# Editing a minibinder against an archaeal RNA 2',3'-cyclic phosphodiesterase

The target is an archaeal RNA 2',3'-cyclic phosphodiesterase: MRVFIAMDIKSNAIKDNIIKKQKDILANINAKPIKAEQLHFTLMFLGEISDAMLESIKEKLNEIKFKPINVKYKGVGAFPNTRSARIIWIGVDEESSKELKKIAKMIEDKLASLGFTTDKEFTPHITILRVKNKVNCNNIISDEEFGEEILDEIKVKKSELRPSGPVYSDLFTIHAS

The starting minibinder is: MERMSRAEALAFVRRFPNARLVEFEEASDGEYFAFQRGGYFYIYRYRDGEARLVFATDDGEDILYYFASLER

Structure prediction before any mutation:
């Protein structure tokens, strides 16, 4: 099964603000919007894993203790860069970024013995649009704010391949304490 | 013209230090596999006896969308 670890956007008001931003950008850029119910931070991509490996991952992740984090959604950016973007994303403020990096680091540390490691620094972001052909999107970069909420759940998600794109379901949840 | 198995894709990936196979799919134009090495992901297509790099990214979710777009 295909698996990744994420934190979902919860607030409907924030999702509505993001949907408005998607529509504004889509007026001038040909891209595929991410559905409101699929908006998330990806903390770690695990790829295809066995049922036995999933159980080992659950055991390690159950050792994680984390406090609820306040997340302020701020900024519009693009990867790999704004001149030739593949994705357009919403960021977070600096303090929220530090908290999300701590959570991502805790996950990496717990799963390292199972072979899940990276040497790339985690950049917290929410993908909101995927472009089919790379586009210049310099005019969409901003420090716009999209709201603030408390996040208190880490999700292990299954991804299923569909012609219309991946479909996600929740396999396991770690709650903040 | 032989097809690549998942086991053969794994053997290919083992040639790279600290690489982990993250995806394997059979498509109409060959077999595709992806592996992670460090902070990057690499997608190869096997066709006509040759595995060729076709995509690289630092975003693991790109793997999901790339493989979802493959024609079976």
């Amino acid at each position: 099964m295909r698996v990744f670890i994420a934190m979902d956007i919860k607030s409907n008001a924030i999702k509505d603000n993001i949907i408005k931003k998607q529509k504004d950008i889509l007026a001038n850029i040909n891209a595929k919007p991410i559905k409101a119910e699929q908006l998330h931070f990806t903390l770690m991509f695990l790829g295809e894993i066995s049922d036995a490996m999933l159980e080992s991952i659950k055991e390690k992740l159950n050792e994680i203790k984390f406090k609820p984090i306040n997340v302020k959604y701020k900024g519009v950016g693009a990867f790999p860069n704004t001149r030739s973007a593949r994705i357009i994303w919403i960021g977070v403020d600096e303090e929220s970024s530090k908290e999300l990096k701590k959570i991502a680091k805790m996950i990496e540390d717990k799963l390292a013995s199972l072979g899940f490691t990276t040497d790339k620094e985690f950049t917290p972001h929410i993908t909101i649009l995927r472009v089919k052909n790379k586009v210049n999107c310099n005019n969409i970069i901003s420090d716009e704010e999209f709201g603030e909420e408390i996040l208190d759940e880490i999700k292990v998600k299954k991804s299923e391949l569909r012609p219309s794109g991946p479909v996600y379901s929740d396999l396991f949840t770690i709650h903040a304490s | 013209m032989e097809r690549m198995s998942r086991a053969e894709a794994l053997a290919f990936v083992r040639r790279f230090p600290n690489a982990r196979l993250v995806e394997f799919e059979e498509a109409s134009d060959g077999e595709y596999f992806a592996f992670q090495r460090g902070g990057y992901f690499y997608i190869y297509r096997y066709r006509d006896g040759e595995a060729r790099l076709v995509f690289a990214t630092d975003d693991g979710e790109d793997i999901l969308y790339y493989f979802a777009s493959l024609e079976r």

All structures and binding effects here are computed rather than measured, and may be mistaken.

## Helix 2 and its neighbours

Round 1 changes binder E to K at position 25 and Y to E at position 65. E25 pairs with target R2 and touches L161; Y65 rests on target R130 and P166. The prediction flags the pair as probably far looser than the incumbent, here the starting design. No reliable pose emerges. Lysine may repel R2, but the edits cannot be separated.

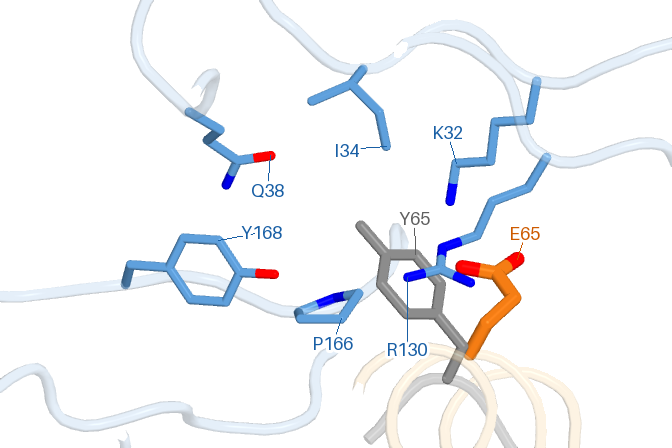
Y to E at position 65 near target R130 and P166, with the old side chain gray, the new orange and target residues blue. Only one of the repeated predictions is pictured each time, with dashes for its possible hydrogen bonds; only those that persist from model to model count as bonds in the text.

Round 2 tries E to N at position 61, where the glutamate hydrogen-bonds to target H40 and T42. Predicted target engagement is greatly reduced, with no convincing placement. Shorter, neutral asparagine probably cannot maintain those bonds.

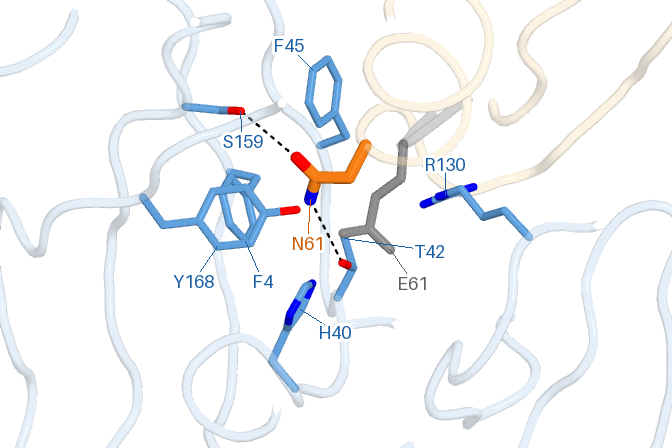
E to N at position 61, beside target H40 and T42.

Round 3 makes D to E at position 58, whose aspartate, just before helix 2, forms salt bridges with target R86 and K120. The predicted verdict is an improvement, and this becomes the incumbent. E58 keeps only the K120 bridge, and binder G39 loses its bond to target D119. However, binder E61 gains target Y168, and binder R20 engages target F45 and L46 more closely. The longer side chain may let the binder settle differently.

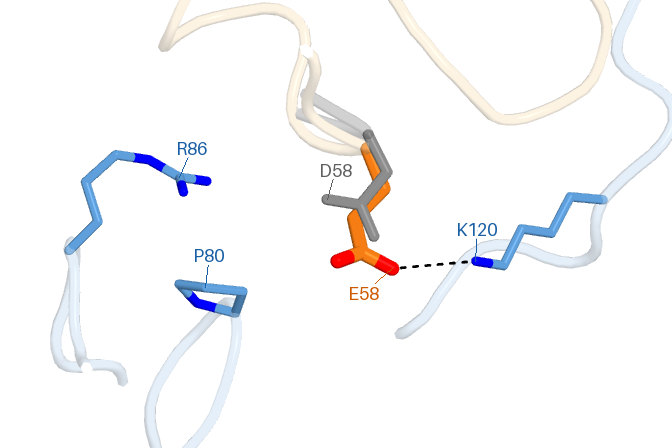
D to E at position 58, near target R86 and K120.

Round 4 combines R to P at position 6, which pairs with target E48, and E to V at position 61, bonded to target H40, T42 and Y168. Together they are likely very detrimental to binding, and yield no trustworthy pose. Proline could disrupt helix 1, and valine's side chain cannot hydrogen-bond.

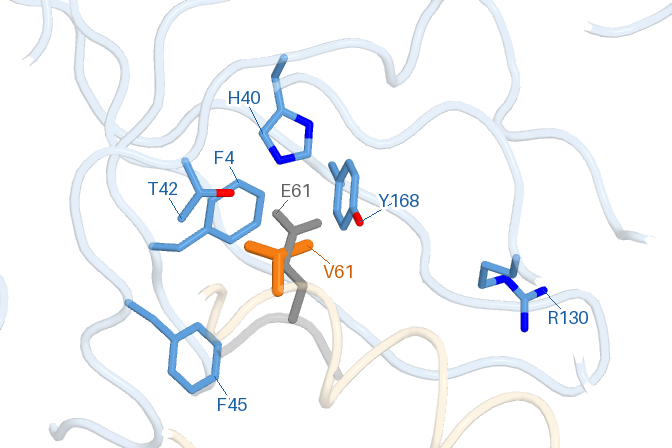
E to V at position 61, with target H40, T42 and Y168.

## The strands and the face of helix 2

Round 5 makes Y to F at position 40, which has no persistent contact, and Y to R at position 65, which lies against target R130 and P166. Following these edits, modelled binding is severely impaired and the pose uncertain. Repulsion between binder R65 and target R130 is plausible, though not isolated.

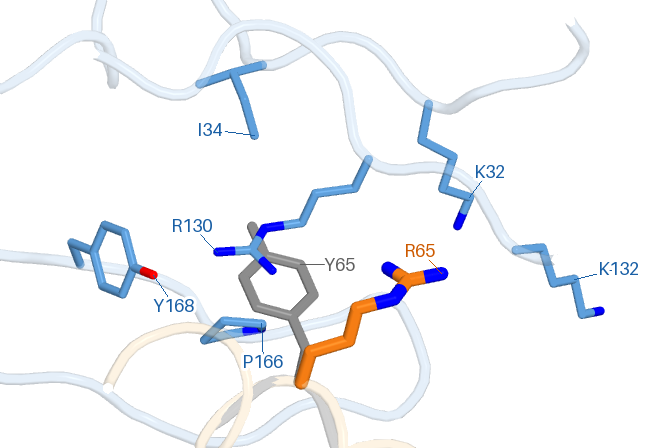
Y to R at position 65, overlaid on the earlier pose near target R130 and P166.

Round 6 pairs R to Q at position 20 with E to M at position 61. R20 bonds to the backbone of target F45 and L46 and packs against L46 and F116; E61 holds target H40, T42 and Y168. Carrying both, the binder is predicted to interact far more weakly than the incumbent, without a dependable pose. Every replacement at 61 removes the carboxylate, a likely common cause.

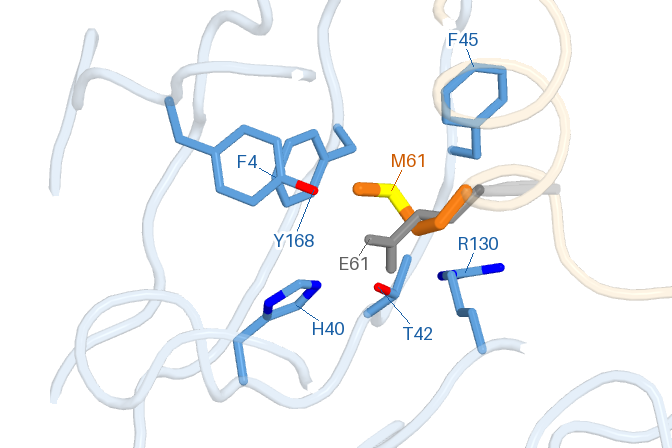
E to M at position 61, facing target H40, T42 and Y168.

Round 7 tests L to I at position 64, nestled among target R2, F45, S159, L161, P166 and Y168. It is flagged as probably much looser than the incumbent. Isoleucine retains only R2, F45 and P166, and binder A68 leaves target G165. Branching nearer the backbone apparently fits this pocket poorly.

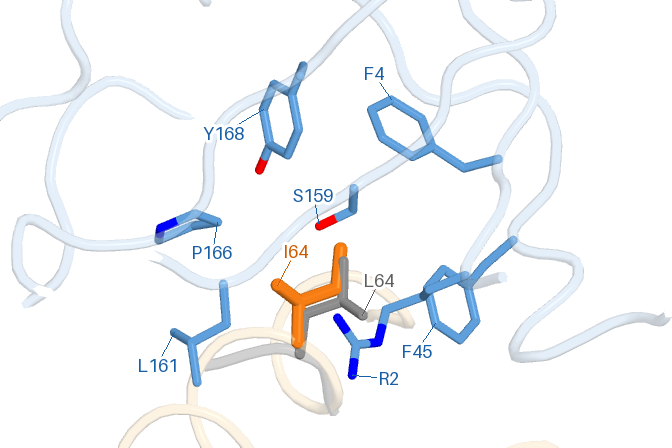
L to I at position 64, among target F45, L161, P166 and Y168.

Round 8 couples F to L at position 55, which grazes target R86, with Y to E at position 65, which leans on target R130 and P166. Computed engagement falls below the incumbent's. L55 packs on R86, and E65 keeps both neighbours while pairing with target K32, but binder E61 and L64 lose target Y168. That loss may outweigh the gains.

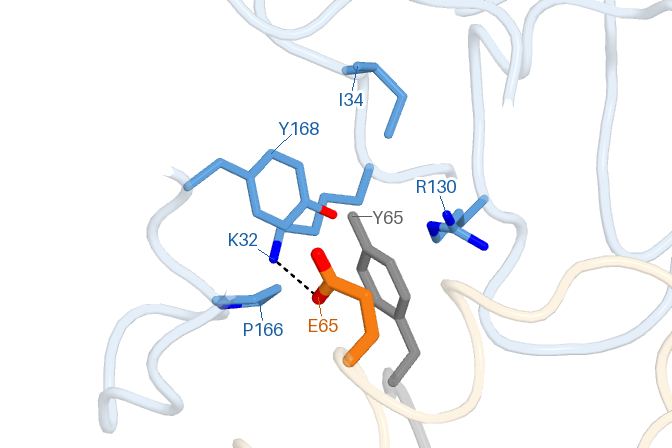
Y to E at position 65, near target K32, R130 and P166.

## The loops and the rim

Round 9 changes R to L at position 72, the binder's terminus, which has no lasting target contact. The change is predicted to be neutral, and the incumbent stays. Leucine finds no steady partner either, which probably explains the indifference.

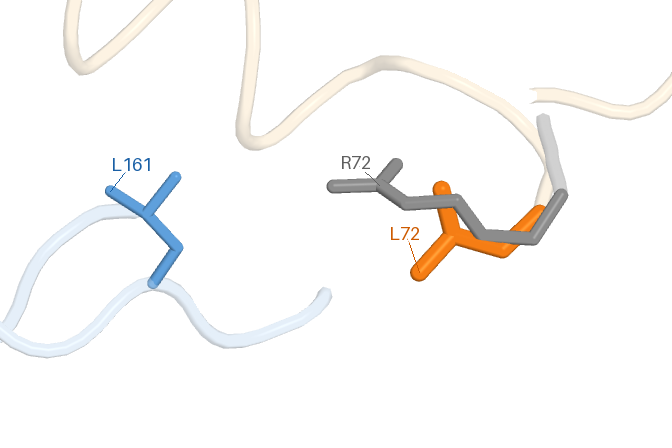
R to L at position 72, with target L161.

Round 10 joins Y to F at position 40, still without a steady partner, and E to M at position 58, which pairs with target K120. The combination is likely highly detrimental to binding. F40 remains unengaged and M58 merely brushes target D119. Losing the acid is the obvious suspect, although the edit at 40 also appears in round 5 and cannot be cleared.

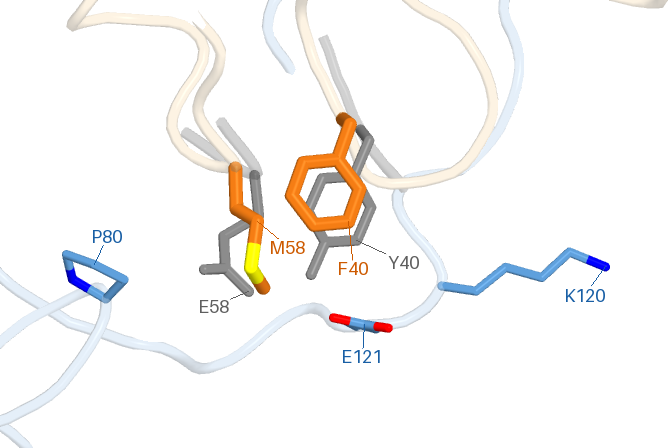
E to M at position 58 and Y to F at position 40, near target P80 and K120.

Round 11 introduces N to R at position 18, previously without stable contact, and G to R at position 38, which skims target T118 and D119. Following these edits, modelled binding improves, and both are carried forward. R18 forms a salt bridge with target D119, while R38 only grazes D119 and K120. The bridge could explain the gain, but neither edit is tested alone.

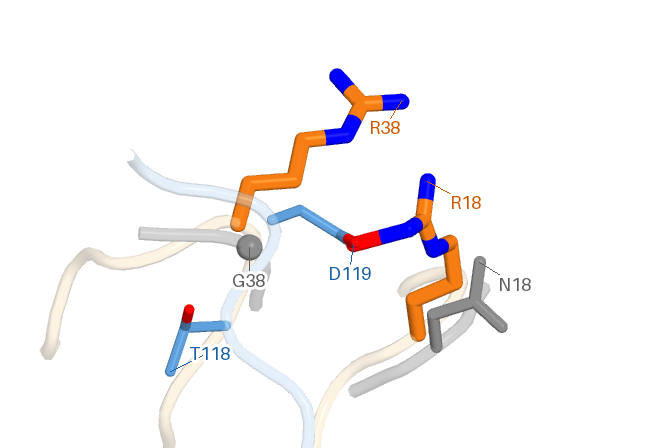
N to R at position 18 and G to R at position 38, near target T118 and D119.

## The sheet and the adjoining pocket

Round 12 tries T to N at position 57, which hydrogen-bonds to target R86. Carrying it, the binder is expected to interact more weakly than the incumbent. N57 scarcely reaches R86, and binder L64 loses target Y168, although binder E58 and D59 gain packing. Threonine's hydroxyl seems better placed for that bond.

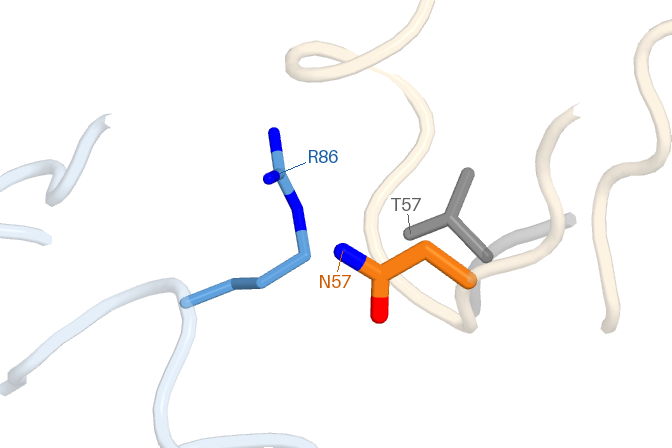
T to N at position 57, beside target R86.

Round 13 makes E to D at position 23 and F to Y at position 41. E23 pairs with target R2 but sits near the like-charged target E48; F41 packs on target F45. The pair is flagged as probably tighter and becomes the incumbent. Both residues keep their contacts, and binder E58 adds packing on target F79. That also occurs in round 12, so the contacts hardly explain the gain.

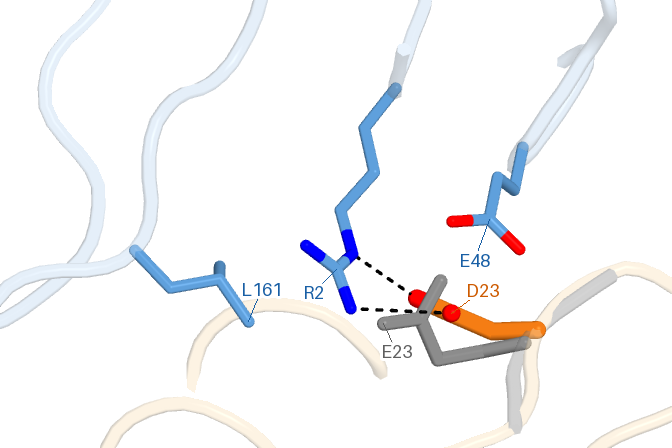
E to D at position 23, near target R2 and E48.

Round 14 makes L to K at position 64, in the pocket around target F45, L161, P166 and Y168. Predicted engagement drops sharply. Lysine packs on target F4 and F45 and bonds to H40 and T42, abandoning leucine's other partners, while binder E58 loses its bridge to target R86. As with isoleucine, the pocket seems poorly filled, now with a charge to accommodate.

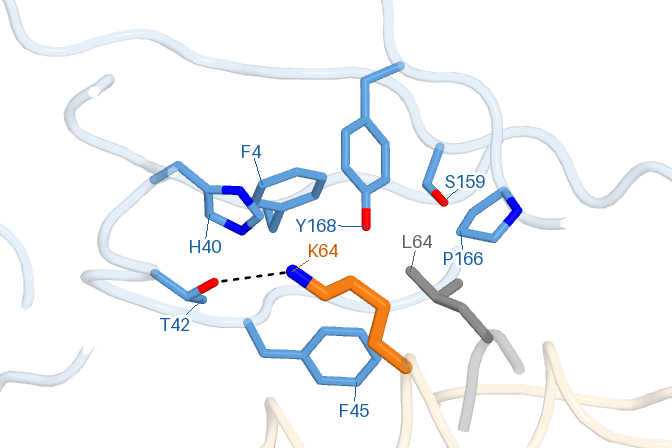
L to K at position 64, among target F4, H40, T42 and F45.

Round 15 combines R to W at position 20, which grips the backbone of target F45 and L46, with T to V at position 57, bonded to target R86. The predicted verdict is a major setback, with no credible pose. Both edits remove hydrogen-bonding groups, and either could be responsible.

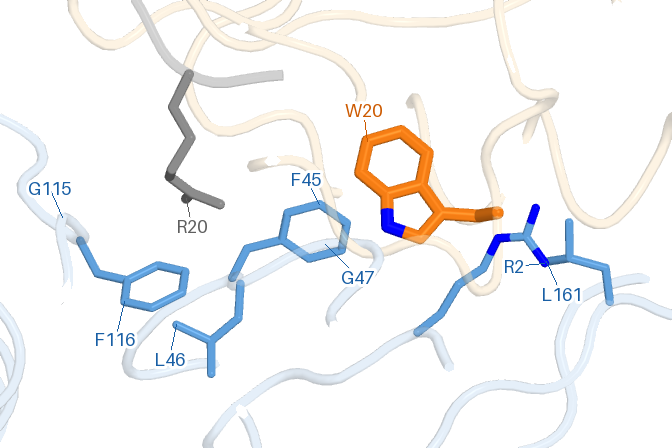
R to W at position 20, overlaid on the earlier pose near target F45, L46 and F116.

## What the target wants

The best design retains the edits of rounds 3, 11 and 13, and is predicted to bind far better than the start: MERMSRAEALAFVRRFPRARLVDFEEASDGEYFAFQRRGYYYIYRYRDGEARLVFATEDGEDILYYFASLER

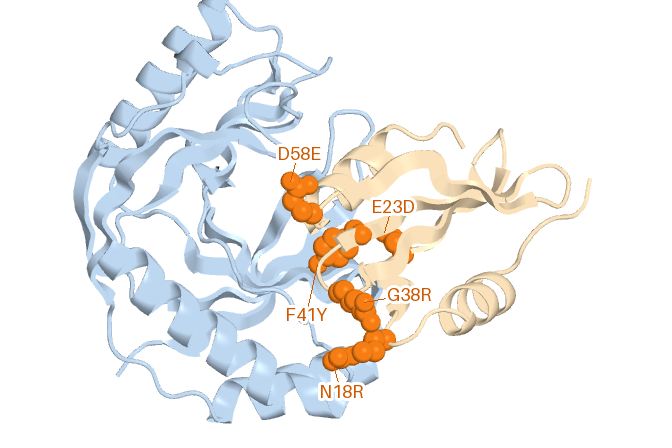
The final complex, with the target pale blue, the binder pale orange and side chains differing from the start as orange spheres.

The predictions most clearly favor binder E61, bonded to target H40, T42 and Y168, and binder L64, filling the adjoining pocket. They also favor glutamate over aspartate at 58, finally against target F79 and R86, and threonine at 57 for R86.

Paired edits offer softer support for binder R20 along the target backbone, Y65 on target R130 and P166, R18 opposite target D119, and acids at 23 and 25 facing target R2. R38 and Y41 are compatible with the predicted gains, and position 72 seems tolerant.

The predictions argue against neutralizing 58 or 61, reshaping or charging 64, and trading established contacts for a new salt bridge.